# Reviewing a helical minibinder against a Paenibacillus C1q domain

This site on a C1q domain-containing protein from Paenibacillus poses a mixed chemical problem. Its strands expose valine, leucine and isoleucine among polar groups, while nearby loops set a phenylalanine beside charged residues. A binder has to cover the greasy surface without leaving buried polar groups unpaired.

Target sequence: MSIRKVKKGTCRPRSFKSAFKAVSAKNQSIGRPEFGVTVKYGKVIFDAANEYNPVTSSFMPKHDGVYSLFGSILYRRGSQEPDEVQLLLTVNDIVVFAGSKVIHSDREIIAAAAVKRLRKGDKVKLSASSHVSGGFILKGGSTRFKGKRIR

The starting binder has 71 residues and meets the site with two helices.

Starting sequence: MTEAYREFLRRFFARLAENTREYARQLRSGKTSPEDVAMIGNAVAALARFFLWFIERVERRDRRERRRRGQ

Backbone model:
């Protein structure tokens, strides 16, 4: 990241910058155990305020605020059988938004997004489930989790 | 197999109850925005869809087994 600024002499030290992005580093089997599996986004691209834990693939804001949150998976189906996939955005294990898609191709992107008021210490993560077994969440930049504080 | 289905139902309805209590708390607060109400609706629909997926899977497996046995 180049930080060559066009303006100098003005410094506004603020701790409100909250932004992160992580992507998947390994393919992950998706099954139907209970209600889905936590999607692993283990490769941190950036994390401005050190609020993202790649071991648990969870975002924990350090400040109350309004956050823009986005997650996606690149899903590879395990068979030709018709399938439907849900990607659930949760806050403290409560589903706050779900993206779902009926799969017509061998590989498709499913996404979930929300603008949500969060409190310090809330735990935000994504879980995925499919109607049929044998599918995979594929590694790479199309399987990503990002967010930022907008207020 | 039957016990596996019972375990799934216990876990699913435990999670459904937890989510529903939280949605009710939010709605009773008097401060739930129209956008938050819409998101609750989407979340409830997703939980219901997941349950229907389970039922459909069980029914498809039963049909396959009957065809193999009952030609």
């Amino acid at each position: 990241m180049s930080i060559r600024k066009v303006k100098k002499g003005t410094c506004r030290p603020r701790s409100f910058k909250s932004a992160f992005k992580a992507v998947s580093a390994k393919n992950q089997s998706i099954g139907r155990p209970e209600f889905g599996v936590t999607v692993k986004y283990g490769k941190v691209i950036f994390d401005a305020a050190n609020e993202y834990n790649p071991v648990t693939s969870s975002f924990m804001p350090k400040h109350d605020g309004v956050y823009s949150l986005f997650g996606s998976i690149l899903y590879r189906r395990g068979s030709q059988e018709p399938d439907e996939v849900q990607l659930l955005l949760t806050v403290n294990d409560i589903v706050v938004f779900a993206g779902s898609k009926v799969i017509h191709s061998d590989r498709e992107i499913i996404a979930a997004a929300a603008v949500k008021r969060l409190r310090k210490g809330d735990k935000v993560k994504l879980s995925a489930s499919s109607h049929v077994s044998g599918g995979f969440i594929l590694k790479g930049g199309s399987t990503r989790f990002k967010g930022k504080r907008i207020r | 197999m039957t016990e596996a289905y019972r375990e799934f139902l216990r876990r699913f309805f435990a999670r459904l109850a937890e989510n529903t209590r939280e949605y009710a708390r939010q709605l009773r607060s008097g401060k739930t925005s129209p956008e938050d109400v819409a998101m609750i609706g989407n979340a409830v629909a997703a939980l219901a869809r997941f349950f229907l997926w389970f039922i459909e899977r069980v029914e498809r497996r039963d049909r396959r087994e009957r065809r193999r046995r009952g030609q």

All structures here are computed rather than measured, as is every verdict on whether a change strengthens binding, weakens it or leaves it alone. Each trial modifies the template, the best design so far, and is compared with it.

## Trial 1: Y23I and R49I

Together, Y23I and R49I rank far worse. In the template, Tyr23 lies against target Ile94 and hydrogen-bonds to the target's Val95 backbone, while Arg49 meets target Glu84. Isoleucine lacks their polar groups, which may matter, but the variant cannot be placed reliably.

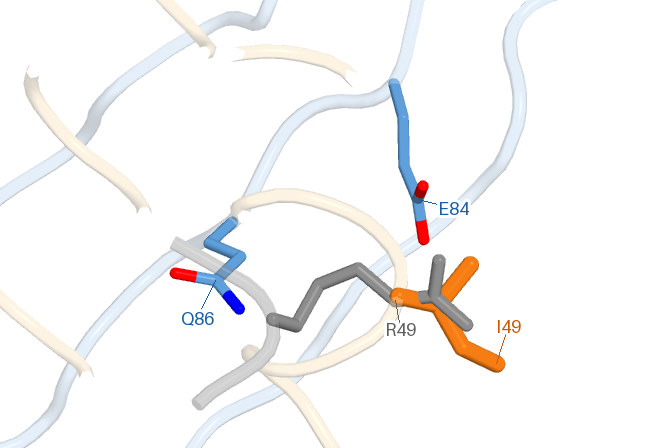
R49I laid onto the template's pose, with the old side chain gray, the new one orange, and target Glu84 and Gln86 blue. Dashes in these pictures mark polar contacts in a single prediction; the text follows the consensus of the predictions, so the two can differ.

## Trial 2: F8N and A46Y

F8N with A46Y is predicted to bind far more weakly. Binder Phe8 rests on target Glu34, and the backbone of binder Ala46 hydrogen-bonds to target Gln86. No dependable pose emerges, so lost aromatic packing and crowding by tyrosine are both possible causes.

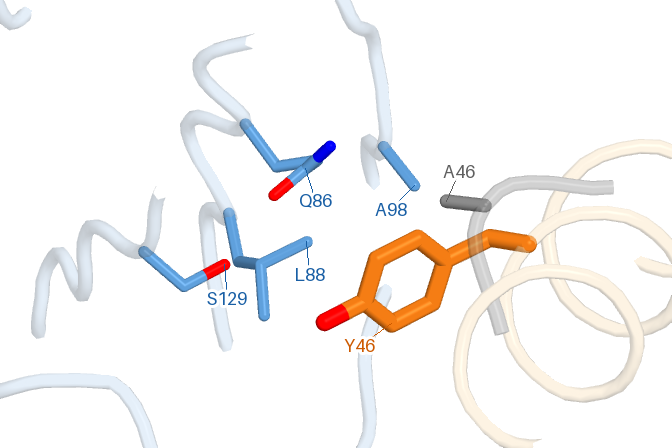
A46Y near target Gln86, Leu88, Ala98 and Ser129.

## Trial 3: Y23I and R57N

Predicted binding is much weaker with Y23I and R57N. Replacing binder Arg57 removes a positive charge near target Arg32, seemingly a relief, yet the pose becomes uncertain. Suspicion falls on the repeated loss of binder Tyr23, though neither trial isolates it.

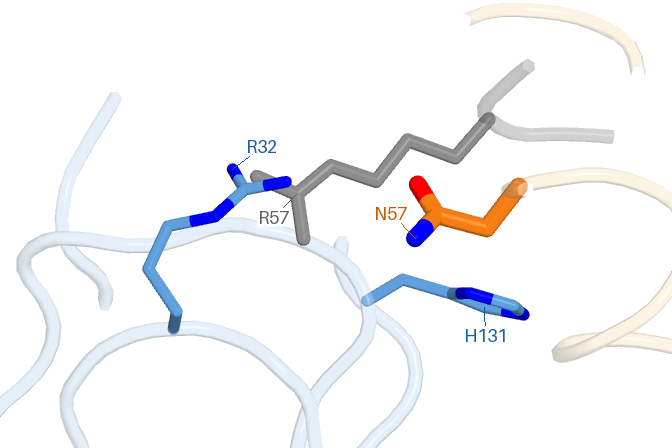
R57N with target Arg32 and His131.

## Trial 4: N42Y and A43I

N42Y and A43I are predicted to diminish binding greatly. On helix 2, Asn42 touches target Phe97 and hydrogen-bonds to the target's Ala98 backbone, while Ala43 sits against target Val95. Larger side chains may not fit, although there is no trustworthy pose to check.

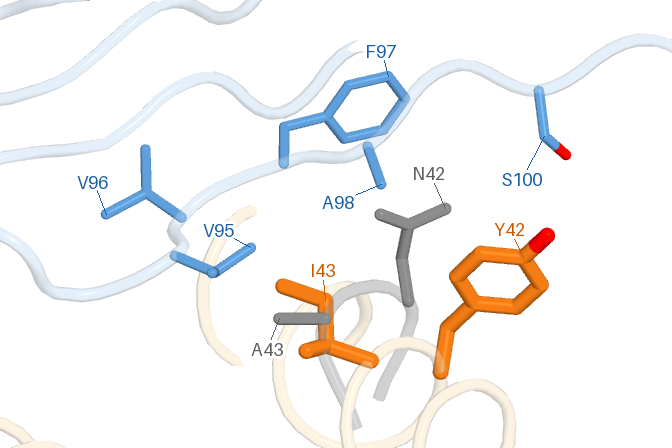
N42Y and A43I overlaid on the template's pose, near target Val95, Phe97 and Ala98.

## Trial 5: E18D and R60T

E18D with R60T ranks better and becomes the template. The shorter binder Asp18 only grazes target Ile94, and Thr60 gives up a salt bridge to target Glu81. Among other shifts, binder Leu47 gains target Val95 and binder Phe50 gains target Leu88, so hydrophobic packing may outweigh the losses.

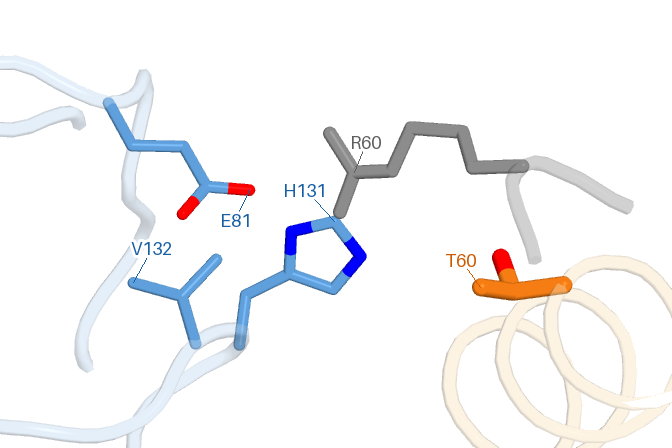
R60T beside target Glu81, His131 and Val132.

## Trial 6: N42L, R49Y and F50A

The combination N42L, R49Y and F50A ranks far worse. It removes binder Asn42's hydrogen-bonding amide, Arg49's salt bridge to target Glu84, and the Phe50 ring that covers target Phe35, Leu88 and Ser129. Any of these losses could explain why the binder's placement is unresolved.

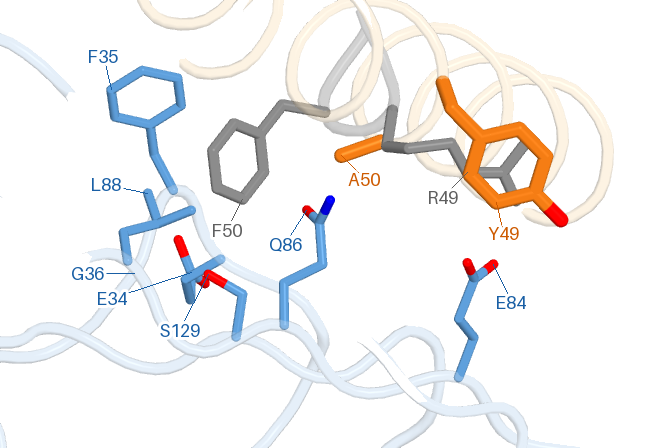
F50A and R49Y on the template's pose, with target Phe35, Glu84, Gln86 and Leu88.

## Trial 7: Y5D

Y5D is predicted to boost binding and is carried forward. Neither residue at this helix 1 position makes lasting contact with the target. The backbone of binder Ala46 regains a hydrogen bond to target Gln86 that disappears in trial 5, suggesting an indirect effect.

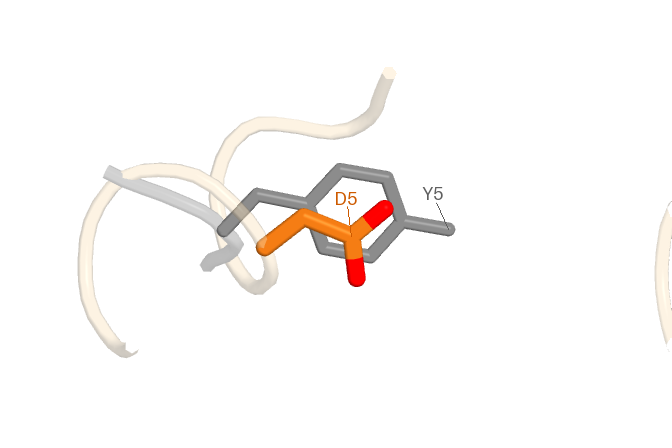
Y5D, with no target residue close enough to draw.

## Trial 8: R11K and A46G

With R11K and A46G, predicted binding is far weaker. Lysine retains the charge that binder Arg11 pairs with target Glu34, whereas glycine may loosen helix 2 where its backbone bonds to target Gln86. Without a reliable pose, that explanation stays tentative.

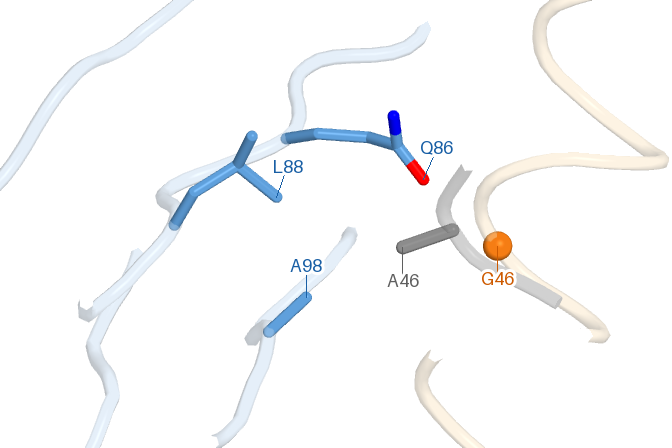
A46G on the template's pose, near target Gln86, Leu88 and Ala98.

## Trial 9: N19V, F50I and E56N

N19V, F50I and E56N together rank much worse. Binder Val19 still touches target Ile94 but loses asparagine's hydrogen bond to the target's Val95 backbone. Binder Ile50 keeps target Phe35 but no longer reaches Glu34, Leu88 or Ser129. Since Asn56 preserves the bond to target His131, the other two changes seem likelier causes.

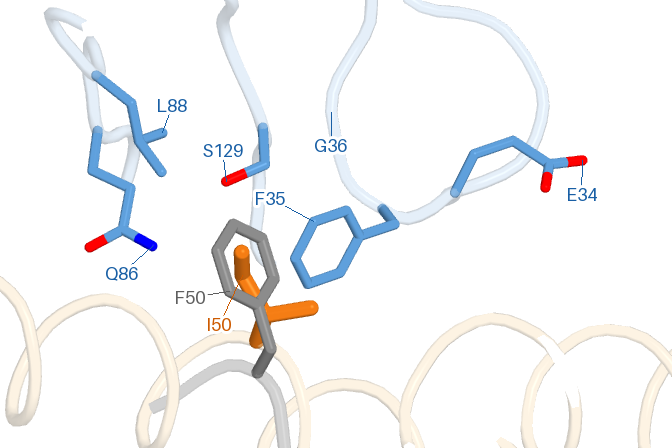
F50I among target Glu34, Phe35, Leu88 and Ser129.

## Trial 10: N42I, A43W and W53N

A variant with N42I, A43W and W53N is predicted to bind much more weakly. Binder Trp53 spans target Glu84, Gln86 and Ser129 through His131, more than asparagine could plausibly cover. Position 42 also loses its amide, and Trp43 may crowd target Val95. No clear pose separates these possibilities.

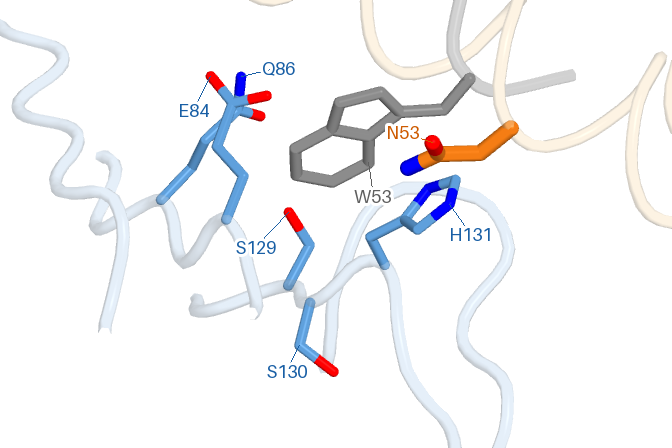
W53N with target Glu84, Gln86, Ser129 and His131.

## Trial 11: R15M, Y23F and R57K

R15M, Y23F and R57K are predicted to diminish binding sharply. Binder Met15 and Phe23 keep their packing on target Phe35 and Ile94, respectively, but lose hydrogen bonds to the target backbone at Asp93 and Val95. Binder Lys57 merely brushes target Glu34 and His131. In this pose, packing seems a poor substitute for those bonds.

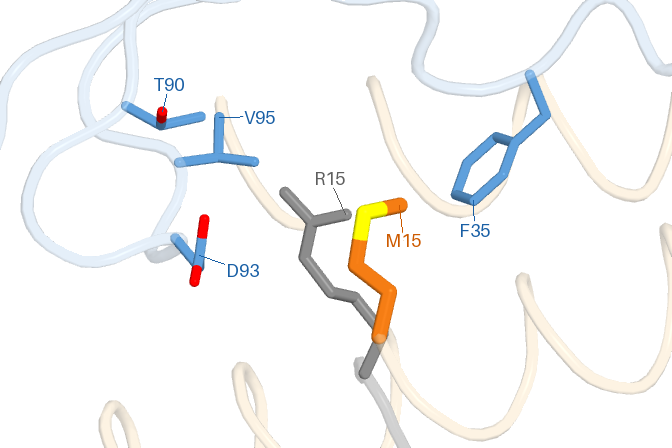
R15M near target Phe35, Asp93 and Val95.

## Trial 12: N19V, N42F and E56T

The set N19V, N42F and E56T ranks far worse. The original binder residues hydrogen-bond to the target's Val95 backbone, Ala98 backbone and His131, respectively. Disturbing them together may remove anchors across the site, consistent with the lack of a settled pose.

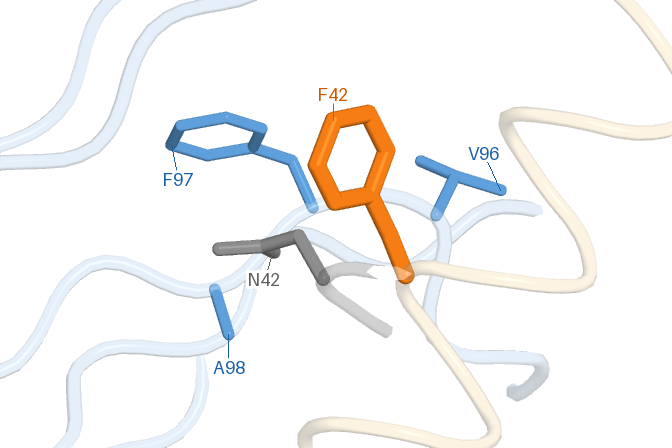
N42F beside target Val96, Phe97 and Ala98.

## Trial 13: F12G and D18R

F12G with D18R is predicted to bind more tightly and becomes the template. Binder Gly12 scarcely reaches target Phe35, and Arg18 only skims target Ile94, but the pose shifts. Binder Ala4 and Phe8 now meet target Arg32, and binder Glu7 meets target Pro33. Binder Arg15 and Asn42 lose their bonds to the target backbone. Removing the ring may let helix 1 settle against this loop, though the change is not tested alone.

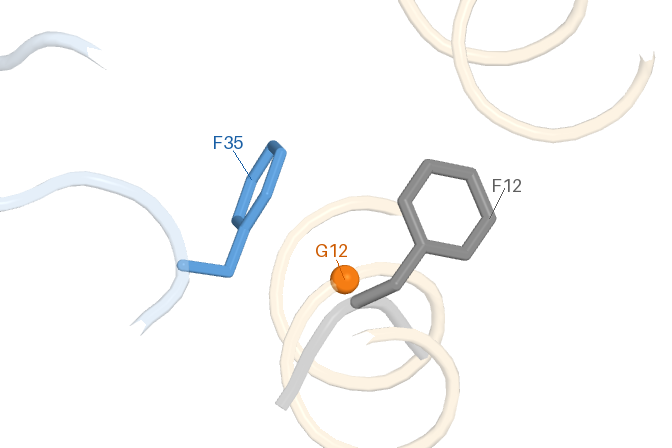
F12G near target Phe35, with the old binder laid onto the new pose.

## Trial 14: R15E

R15E alone makes predicted binding far weaker. Binder Arg15 lies against target Phe35, and its replacement yields no credible pose. Glutamate probably offers less packing surface, and its charge may be unwelcome near target Asp93.

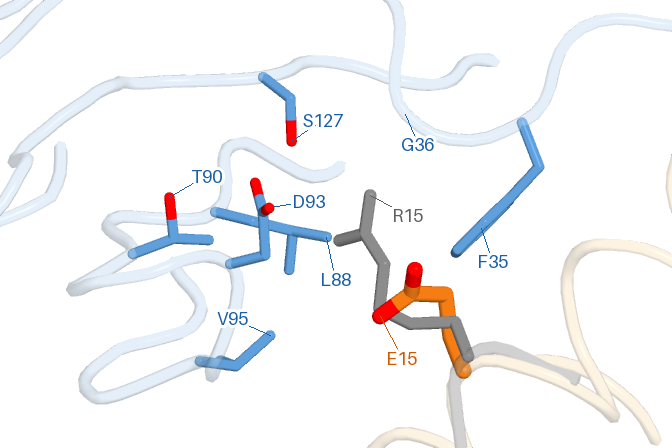
R15E on the template's pose, near target Phe35, Leu88, Asp93 and Val95.

## Trial 15: E22W

E22W ranks much worse. Binder Trp22 contacts target Ile94, as glutamate does, but the start of helix 1 loses contacts with target Arg32 and Pro33. Helix 2 recovers some earlier contacts, suggesting that the bulky ring tips the binder away from its shifted pose.

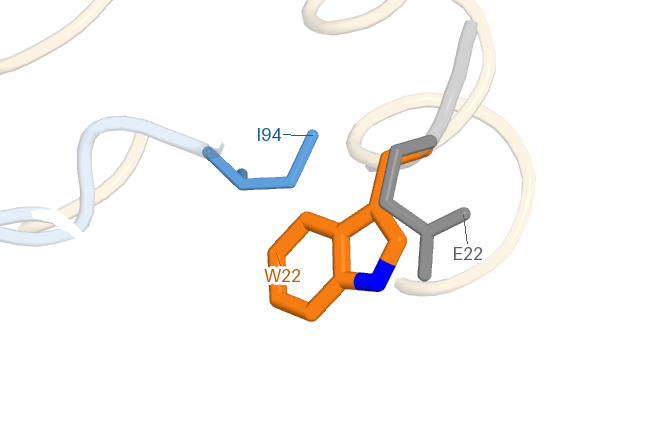
E22W beside target Ile94.

## Trial 16: G12F and M39L

G12F with M39L is predicted to bind far more weakly. Binder Phe12 again covers target Phe35, while position 39 trades target Val96 and Lys116 for Phe97. Contacts with target Arg32 and Pro33 are lost again. This supports the idea that bulk at binder position 12 opposes the shifted pose, although M39L may contribute.

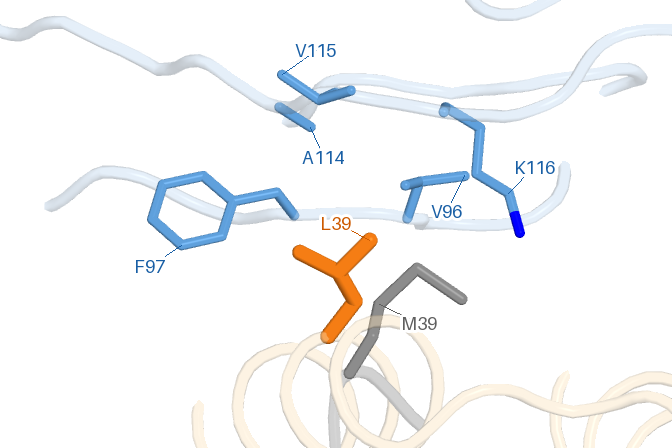
M39L with target Val96, Phe97 and Lys116.

## Trial 17: R11W, Y23L and R57N

R11W, Y23L and R57N leave predicted binding about the same, so the template stands. Binder Trp11 exchanges a salt bridge with target Glu34 for packing on target Phe35 and Gly36. Binder Leu23 makes no stable contact, and Asn57 keeps only a hydrogen bond to target His131. Gains may offset losses, or binder Tyr23 may matter less after the shift.

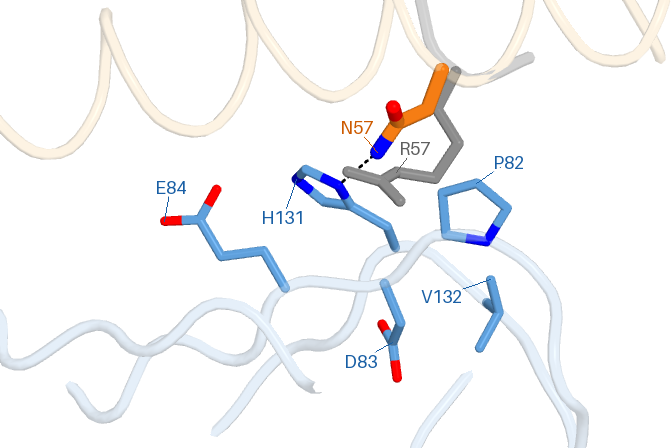
R57N near target Pro82, Asp83 and His131.

## Trial 18: R11K, I40T and F51I

R11K, I40T and F51I rank better together and are kept. Binder Lys11 preserves the salt bridge to target Glu34, Thr40 lightly touches target Ile94 and Val95, and Ile51 stays against target Phe35. Binder Arg15 gains target Leu88 and Val95, while binder Tyr23 loses its contacts. Repacking may explain the gain, but no single change can be credited.

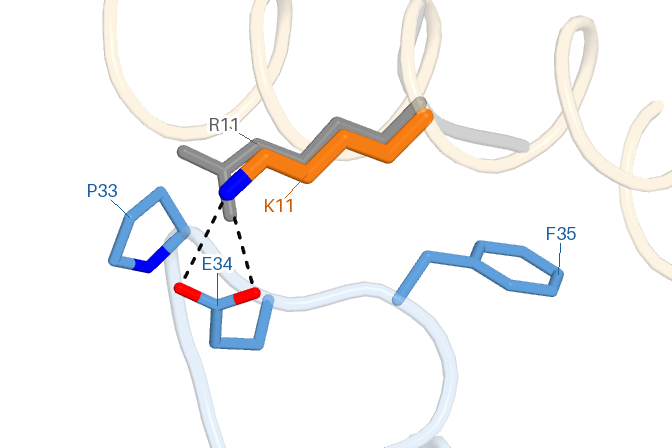
R11K beside target Pro33, Glu34 and Phe35.

## The resulting design

The trial 18 design is the best overall and ranks far better than the start. It carries Y5D, R11K, F12G, E18R (by way of aspartate), I40T, F51I and R60T, and its interface is predicted with confidence.

Final sequence: MTEADREFLRKGFARLARNTREYARQLRSGKTSPEDVAMTGNAVAALARFILWFIERVETRDRRERRRRGQ

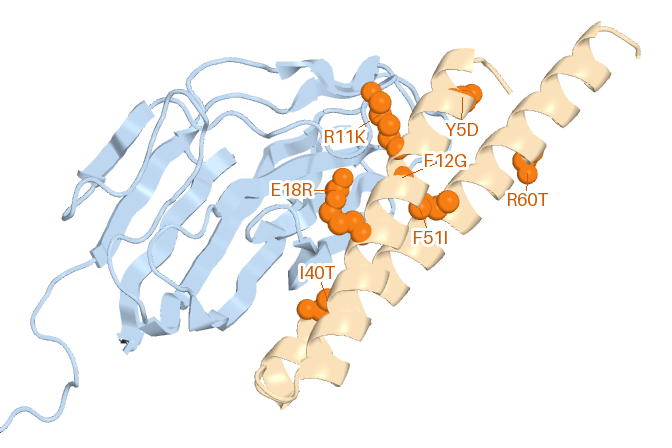
The final complex, with the target pale blue, the binder pale orange and side chains that differ from the start as orange spheres.

## What this target wants from a binder

The predictions favor a hydrophobic center around target Phe35, built from aromatic binder Phe8 and Phe50, aliphatic Leu47 and Ile51, and the long side chain of Arg15. Small binder residues appear to permit close approach: glycine at 12 and alanine at 43 and 46.

Around that center, the best model pairs charges: binder Lys11 with target Glu34, binder Asp36 with target Lys116, and binder Arg49 and Arg57 with target Glu84. The amide of binder Asn19 bonds to the target's Val95 backbone, and helix 2 hydrogen-bonds to target Gln86 and His131.

The clearest things to avoid in the binder are glutamate at 15 and tryptophan at 22, each tested alone. Shrinking Phe50, enlarging positions 12, 43 or 46, and making Asn19 or Asn42 hydrophobic also look unfavorable, but only on evidence from combined changes. Binder Tyr23, Asn42 and Trp53 contact the target in the early pose yet drop out of the final interface, so their predicted value probably depends on how the helices sit.